# Designing a nanobody against a Brevibacillus DUF1934 protein

The target is a DUF1934 domain-containing protein from Brevibacillus.

Target sequence: MQNVTIQLVITHTADRQTERTELRYPGRAANRENGWYFSYTEQVEGIGEVGTILKIALSEVTLLRQGKLQMKQVFAKGKSSECHYVSPHGRFRMETYTRMLRIEREEERPAAIRTQYQLWLDGQYLGEYELDVRIDWE

Starting nanobody, numbered sequentially along the chain: QVQLVEYGGGSVQAGGYLRLSCVASGSIFSIFAVGWYRQAPGKERELVASITSDGSTKYADSVKGRFTISRDNAKNTVYLQMNSLKPEDTAVYYCAAEDFSYFPYFYWGQGTQVTVSS

Folding the sequences together gives this model.
Amino acid sequence: MQNVTIQLVITHTADRQTERTELRYPGRAANRENGWYFSYTEQVEGIGEVGTILKIALSEVTLLRQGKLQMKQVFAKGKSSECHYVSPHGRFRMETYTRMLRIEREEERPAAIRTQYQLWLDGQYLGEYELDVRIDWE
Amino acid sequence: QVQLVEYGGGSVQAGGYLRLSCVASGSIFSIFAVGWYRQAPGKERELVASITSDGSTKYADSVKGRFTISRDNAKNTVYLQMNSLKPEDTAVYYCAAEDFSYFPYFYWGQGTQVTVSS
Repeated sequence: MQNVTIQLVITHTADRQTERTELRYPGRAANRENGWYFSYTEQVEGIGEVGTILKIALSEVTLLRQGKLQMKQVFAKGKSSECHYVSPHGRFRMETYTRMLRIEREEERPAAIRTQYQLWLDGQYLGEYELDVRIDWE
Repeated sequence: QVQLVEYGGGSVQAGGYLRLSCVASGSIFSIFAVGWYRQAPGKERELVASITSDGSTKYADSVKGRFTISRDNAKNTVYLQMNSLKPEDTAVYYCAAEDFSYFPYFYWGQGTQVTVSS
């Protein structure tokens, strides 16, 4: 396993308002037959630590959270995916529609991801999202 | 930006009742769940009750049958009715609102003290 820094920028547009969040985590990277896996720990105020795995395959990105917040979100251009999001407040059907997914590689390793998608929870539309991830290899 | 303010805390004798209010303001259109939590000194913050945007409710075993969570969307307020209070219910009570901006995002109030004396 190799050390990396994972930088995320999330842009959320809903009800004509746009919010931007920047996050940075130390993480570890591993290469497997079906893609690169990045593991890191998120800190969520009042909830605690949430273990997160970002899997980057050839044309698909999977975001997996485990623990008190559970989800498996799959991004693939032009496709919808469903999972159950579990939090202390309940279990919700989460639907993701991916408008765009770009994966940039340097020396056969992922360097950056950009994806634009729409999200629903139990049929409630939550808006338009853009996730930008940069992998800083050490 | 979501702001939460708790009201209704105070001191009461065992067997009494209190009603807490959590008033939300700001960009609240995407909140899909609200929970009441409590934290006693030296203990971890624990969920007491929650309510989702569709009205589904959930309660900790220690408060079932005594506490009721409810919601008034016109006032952007979530209530916790606390009946048959016990000294063990003494804690700071916090409301939390869940929004899904990209990762789950939790907004927290500042808390309101509830003290139940014997």

All structures and binding outcomes here come from computer assessment of predicted complexes, not from measurement.

## The CDR3 phenylalanines

What does tyrosine in place of the binder's Phe106 do?

Prediction: Computed binding goes down relative to the starting design. Both rings lie against target Val44, Ile47, Leu69 and His89, so the local contacts do not explain the drop. The added hydroxyl may suit this largely nonpolar patch poorly, though contacts in the binder's CDR1 also shift.

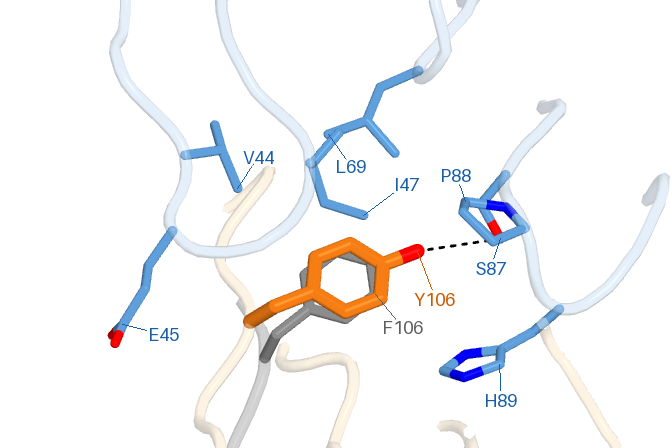
Tyrosine (orange) in place of Phe106 (gray), with target residues including Val44, Ile47, Leu69 and His89 in blue. Throughout, dashed lines are the polar contacts of just the one model drawn; the text follows the consensus of the predictions, so the two can differ.

How does leucine in place of the same Phe106 fare?

Prediction: This substitution is expected to reduce affinity. Leucine touches target Gly46 and Ile47 but does not reach Val44, Leu69 or His89, and binder Trp108 loses its packing and backbone hydrogen bond with target Glu45. The patch seems to need the breadth of a ring as well as hydrophobicity.

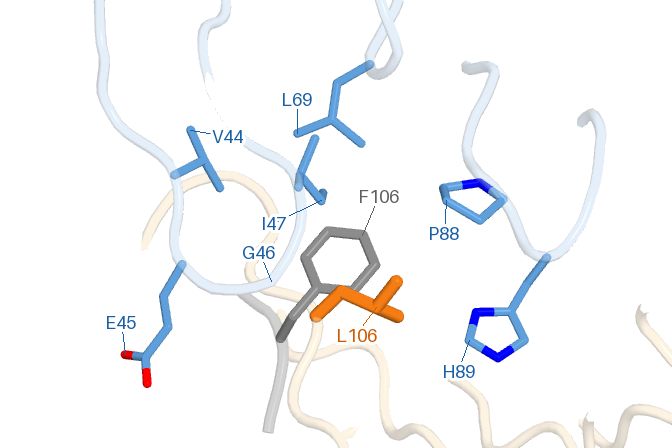
Leucine in place of Phe106, with target Val44, Glu45, Gly46, Ile47, Leu69 and His89.

What follows from threonine in place of binder Phe100?

Prediction: Computed binding stays about level. Phenylalanine meets target Met71, Tyr85, Met94, Leu119, Leu121 and Leu126, whereas threonine keeps only Leu126 and the hydrogen bond from its own backbone to target Tyr129. A new hydrogen bond between binder Ser101 and target His12 may offset the lost packing. The starting design remains the current lead.

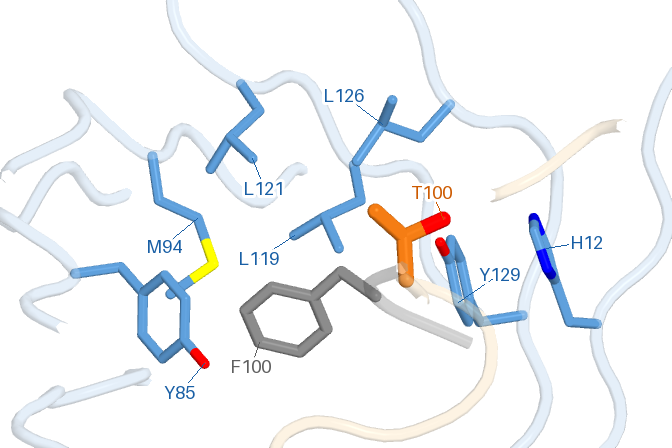
Threonine in place of Phe100, with target His12, Tyr85, Met94, Leu126 and Tyr129.

## Around target Tyr85, His89 and Phe92

In the binder's CDR1, what is the effect of tryptophan in place of Phe32?

Prediction: Predicted affinity decreases. Phenylalanine sits among target Tyr85, Phe92 and Leu121. Tryptophan keeps Phe92 and Leu121 but trades Tyr85 for the polar Gln124, which suggests that its larger ring system fits less well into this hydrophobic cluster.

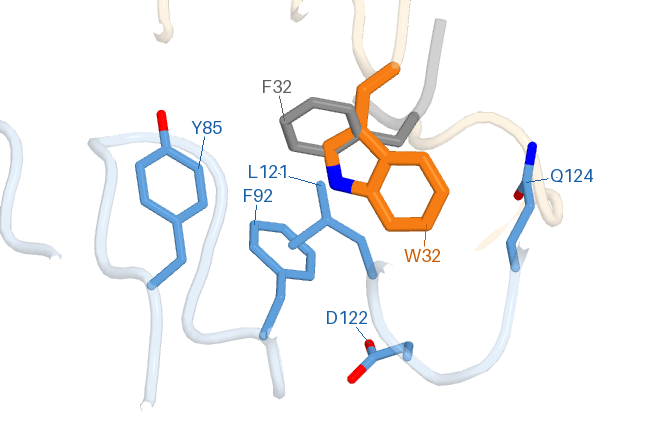
Tryptophan in place of Phe32, with target Tyr85, Phe92, Leu121 and Gln124.

What happens with phenylalanine in place of Ser50, in the binder's CDR2?

Prediction: This is predicted to impair binding severely. Serine rests against target His89, and the ring adds a contact with target Phe92. However, binder Phe32 leaves target Tyr85, and binder Ser27 loses its hydrogen bond to target Gln17. Making room for the ring probably disturbs the surrounding fit.

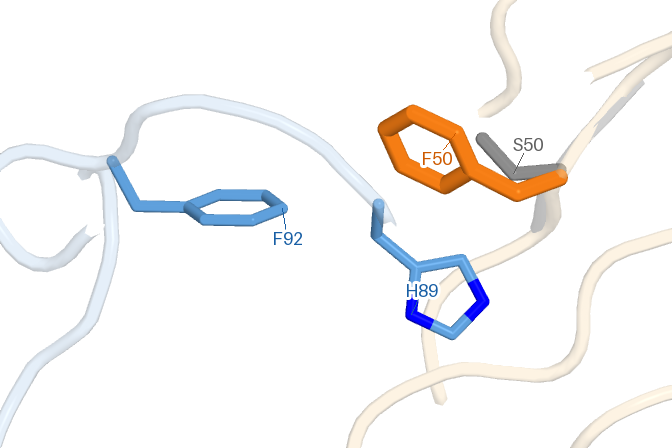
Phenylalanine in place of Ser50 near target His89 and Phe92, with the old binder overlaid on the new pose.

How does isoleucine in place of binder Phe32 compare with the current lead?

Prediction: Expected affinity is essentially unchanged, and the variant is not kept. Isoleucine preserves the contacts with target Tyr85, Phe92 and Leu121 and adds Leu126. An aliphatic side chain apparently serves this cluster as well as a phenyl ring does.

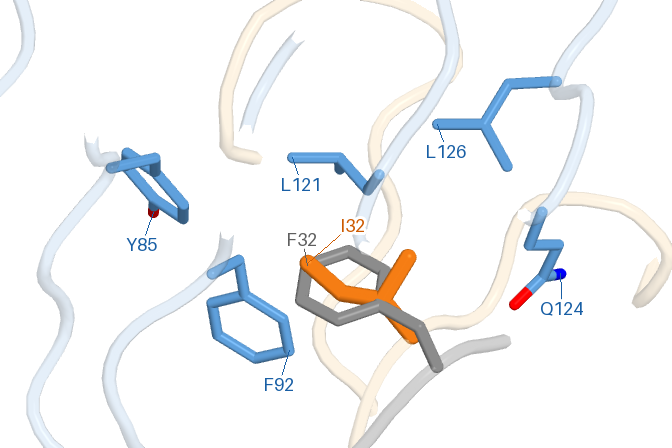
Isoleucine in place of Phe32, with target Tyr85, Phe92, Leu121 and Leu126.

What comes of serine in place of Gly35, in the binder's CDR1?

Prediction: Computed binding goes down sharply. Glycine only grazes target His89, and the variant cannot be placed reliably on the target, so its contacts are unknown. There may be no room for a side chain here, or the binder's backbone may depend on glycine's flexibility.

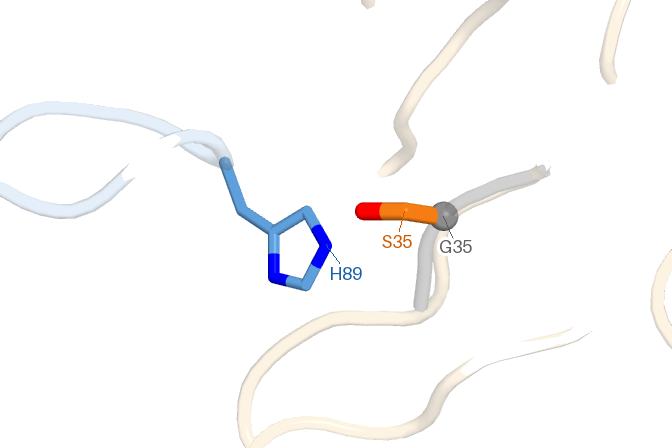
Serine in place of Gly35 near target His89, with the variant overlaid on the earlier design's pose.

In the binder's CDR3, what does glutamine in place of Glu98 do?

Prediction: It is predicted to diminish binding greatly. Glutamate hydrogen-bonds to target Tyr85, Ser87 and His89 and also lies against Tyr85, while glutamine retains only the Ser87 bond. Binder Phe32 also loses touch with target Tyr85 and Phe92. Since glutamate and glutamine are similar in size, the carboxylate's charge and hydrogen-bond acceptors are probably what matter.

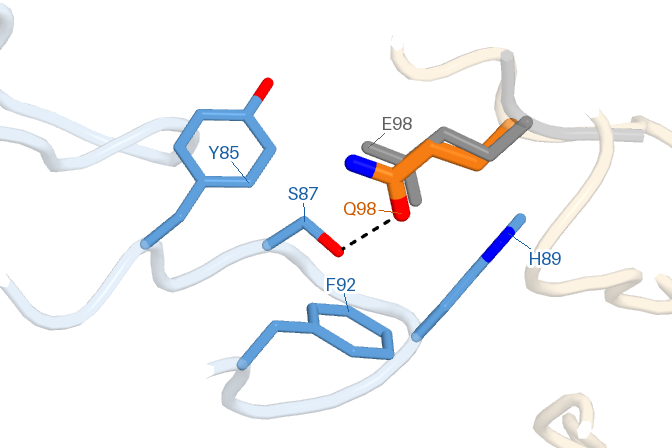
Glutamine in place of Glu98, with target Tyr85, Ser87, His89 and Phe92.

## Across the CDR loops

How does the binder fare with tyrosine in place of Phe29, valine in place of Phe32 and methionine in place of Phe100?

Prediction: Predicted affinity increases, and this variant becomes the current lead. In CDR1, Tyr29 keeps the old contacts with target Ala14 and Asp15, adds Leu126 and hydrogen-bonds to the backbone of target Tyr125. Binder Val32 holds target Phe92 and Leu121 while exchanging Tyr85 for Leu126. Binder Met100 retains target Tyr85, Leu126 and the backbone bond to Tyr129, giving up Met71, Met94, Leu119 and Leu121. Binder Ser50 also gains a bond to the backbone of target His89. The new bonds and shared packing around target Leu126 may help, but no single substitution can take the credit.

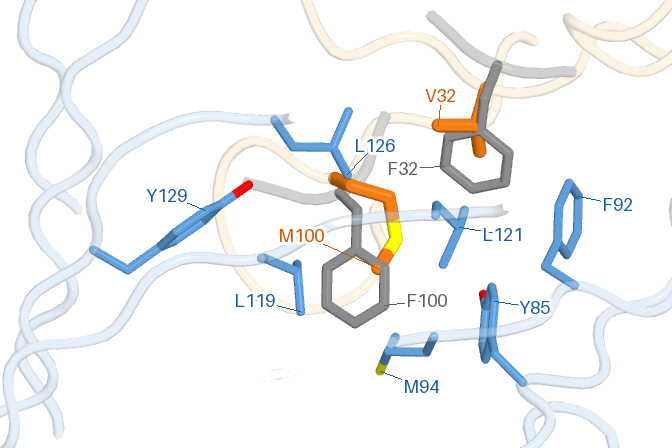
Methionine in place of Phe100 and valine in place of Phe32, with target Tyr85, Phe92, Leu121, Leu126 and Tyr129.

What does leucine in place of Thr52, in CDR2, do to the current lead?

Prediction: Computed binding hardly moves, so threonine stays. Threonine touches target Phe92, and the longer leucine reaches His89 and Gly90 as well. The extra contact brings no evident benefit.

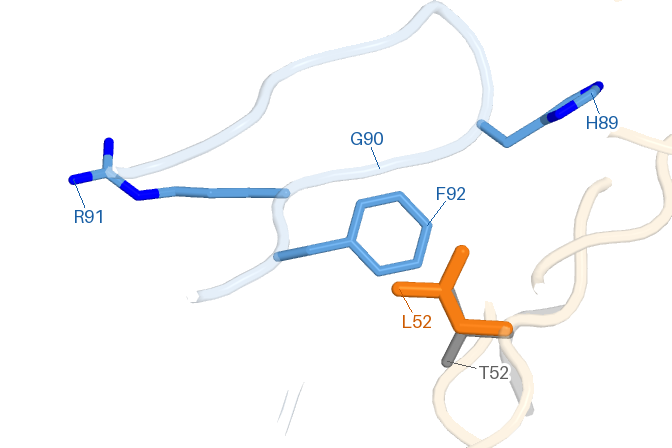
Leucine in place of Thr52, with target His89, Gly90, Arg91 and Phe92.

What results from threonine in place of Ser50, glycine in place of Ser53 and glycine in place of Ser101 in the binder?

Prediction: Together they are expected to reduce affinity. In CDR2, Thr50 still touches target His89 but lacks the bond to its backbone, and Gly53 loses the hydrogen bond to target Gln124. In CDR3, Ser101 packs against target His12 and bonds to it through the backbone, while Gly101 merely brushes target His12 and Tyr129. Lost hydrogen bonds and looser loops are plausible causes, though the substitutions cannot be judged separately.

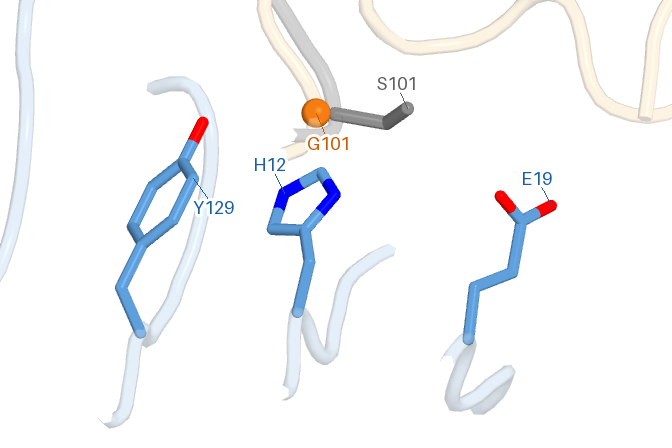
Glycine in place of Ser101, with target His12, Glu19 and Tyr129.

What is the effect of tyrosine in place of Ala33, in the binder's CDR1?

Prediction: Predicted affinity decreases steeply. Alanine's methyl group sits against target His89, while the variant yields no trustworthy model of the complex. A large ring probably cannot fit where binder Tyr37, Ser50 and Glu98 already surround that histidine.

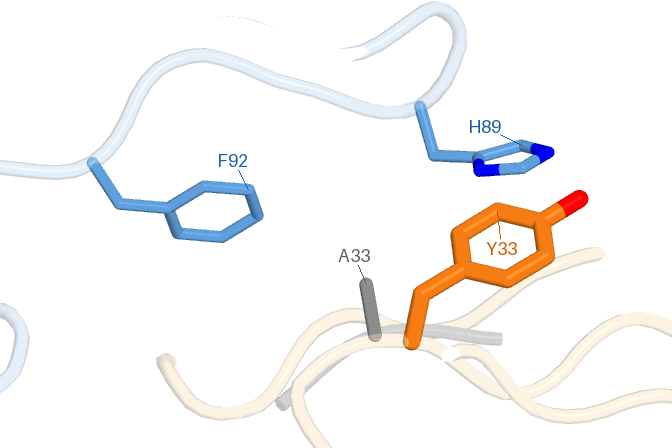
Tyrosine in place of Ala33, with target His89 and Phe92.

How does the binder respond to leucine in place of Ser53, histidine in place of Phe103 and threonine in place of Phe106?

Prediction: The combination is predicted to impair binding heavily. Binder Leu53 touches target Gln124 without serine's hydrogen bond. Binder Phe103 contacts target Leu8, Ile10, Leu23, Leu63 and Arg65, whereas histidine keeps only Leu23 and bonds to Glu42. Binder Thr106 scarcely reaches target Ile47 and loses Val44, Leu69 and His89. Reduced hydrophobic packing by CDR3 is a likely cause, in line with the earlier leucine at 106, but each substitution's share is unknown.

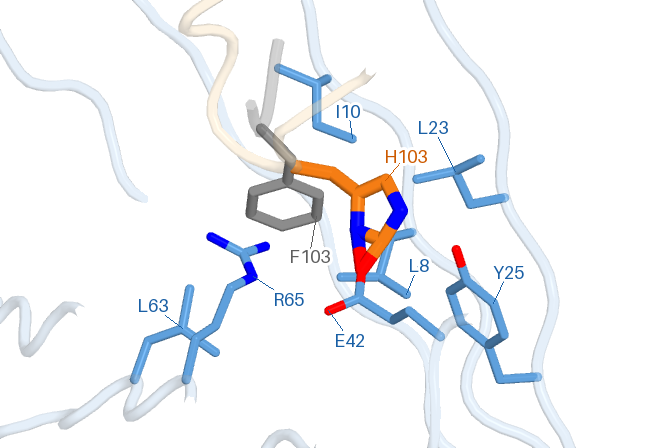
Histidine in place of Phe103, with target Leu8, Ile10, Leu23, Glu42, Leu63 and Arg65.

## CDR1 beside target His89

What happens with isoleucine in place of the current lead's Val32?

Prediction: Modelled affinity is about the same, and valine is retained. Both touch target Phe92 and Leu121, with isoleucine reaching Tyr85 instead of Leu126. Elsewhere, binder Ser101 loses its backbone bond to target His12. Either branched hydrophobic residue appears to suit position 32.

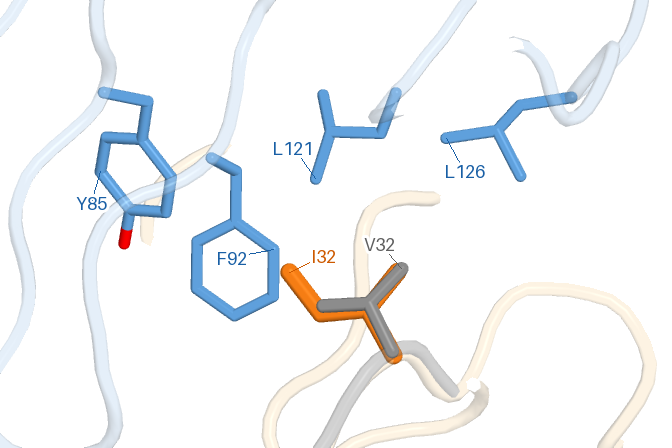
Isoleucine in place of Val32, with target Tyr85, Phe92, Leu121 and Leu126.

What follows from serine in place of binder Ala33?

Prediction: This substitution is predicted to boost binding and joins the current lead. Serine keeps alanine's contact with target His89 and adds a hydrogen bond to it, while binder Glu98 gives up its own bond to that histidine. Binder Pro104 also gains contact with target Leu69. A small hydroxyl seems to offer the histidine a suitable partner without tyrosine's bulk.

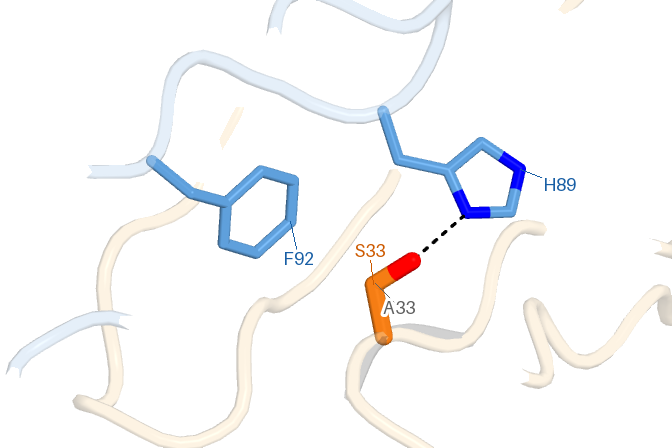
Serine in place of Ala33, with target His89 and Phe92.

How does threonine in place of the neighboring binder residue Val34 fare?

Prediction: Computed binding holds steady, and the substitution is not carried forward. These similarly shaped residues both make only glancing contact with target His89, so the added polarity probably has little bearing on the interface.

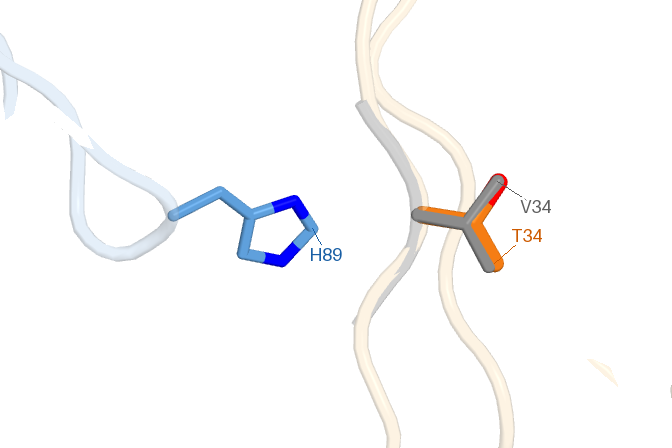
Threonine in place of Val34, with target His89.

## The middle of CDR3, with CDR1

What comes of arginine in place of Ser33, serine in place of Tyr102 and alanine in place of Pro104 in the binder?

Prediction: Computed binding goes down by a wide margin. In the current lead, Ser33 bonds to target His89, Tyr102 lies against target Ile10, Thr21 and Leu23, and Pro104 meets target Leu69, Met71 and Tyr85. The variant's pose is too uncertain to assign contacts. Arginine may crowd the histidine, as tyrosine at 33 seems to, and removing proline may loosen CDR3, but neither effect is isolated.

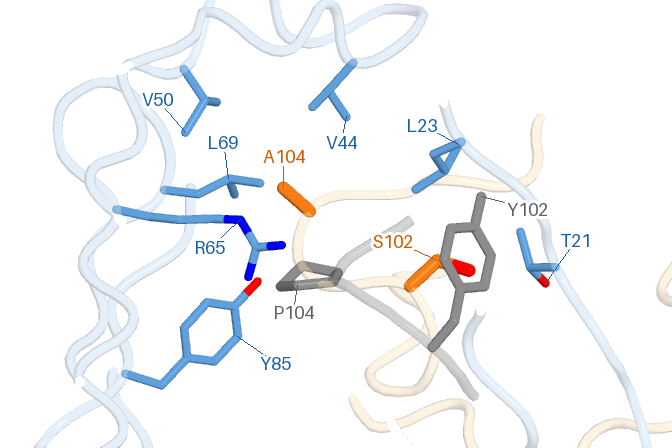
Alanine in place of Pro104 and serine in place of Tyr102, overlaid on the earlier design's pose, with target Thr21, Leu23, Leu69 and Tyr85.

What does arginine in place of binder Tyr102 do?

Prediction: It is expected to enhance affinity, and the variant becomes the current lead. Arginine leaves tyrosine's partners, target Ile10, Thr21 and Leu23, to lie against target Glu19, where opposite charges plausibly attract. Binder Phe103 also moves from target Leu8, Ile10 and Leu63 to Met71 and Tyr85, and binder Pro104 gains target Glu42, so repacking of the loop may contribute.

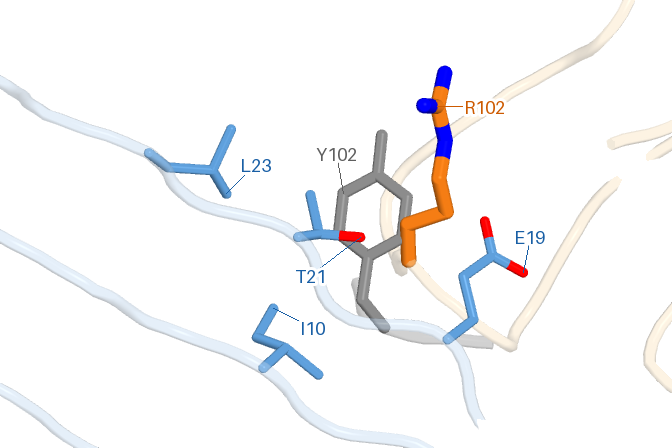
Arginine in place of Tyr102, with target Ile10, Glu19, Thr21 and Leu23.

## The whole interface

The best design overall differs from the starting nanobody by carrying Tyr29, Val32, Ser33, Met100 and Arg102. Its predicted affinity is far higher, and its interface is modelled with confidence.

Final nanobody: QVQLVEYGGGSVQAGGYLRLSCVASGSIYSIVSVGWYRQAPGKERELVASITSDGSTKYADSVKGRFTISRDNAKNTVYLQMNSLKPEDTAVYYCAAEDMSRFPYFYWGQGTQVTVSS

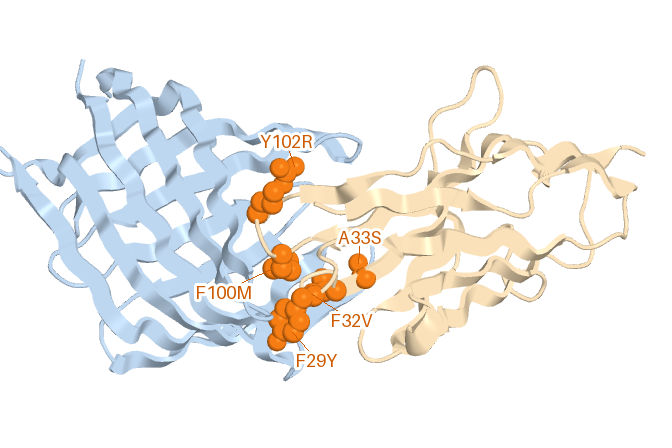
The final complex, with the target pale blue, the binder pale orange and the side chains that differ from the start as orange spheres.

The predictions favor a close, polar setting for target His89, supplied by binder Ser33, Ser50 and framework Tyr37, with glycine retained at 35. Alongside these, they favor glutamate at binder position 98, bonded to target Tyr85 and Ser87.

On the hydrophobic surfaces, the models prefer phenylalanine at binder position 106, against target Val44, Ile47 and Leu69. Binder position 32 accepts valine, isoleucine or phenylalanine against target Phe92 and Leu121, and position 100 need not be aromatic. Binder Tyr29, Val32 and Met100 are favored as a group around target Leu126, as is arginine at 102 beside target Glu19.

In the binder, the predictions argue against bulky rings at 33 or 50, serine at 35, glutamine at 98, tryptophan at 32, and tyrosine or leucine at 106. They also lean toward keeping Ser53, Ser101, Phe103 and Pro104, although the evidence for these comes only from combined substitutions.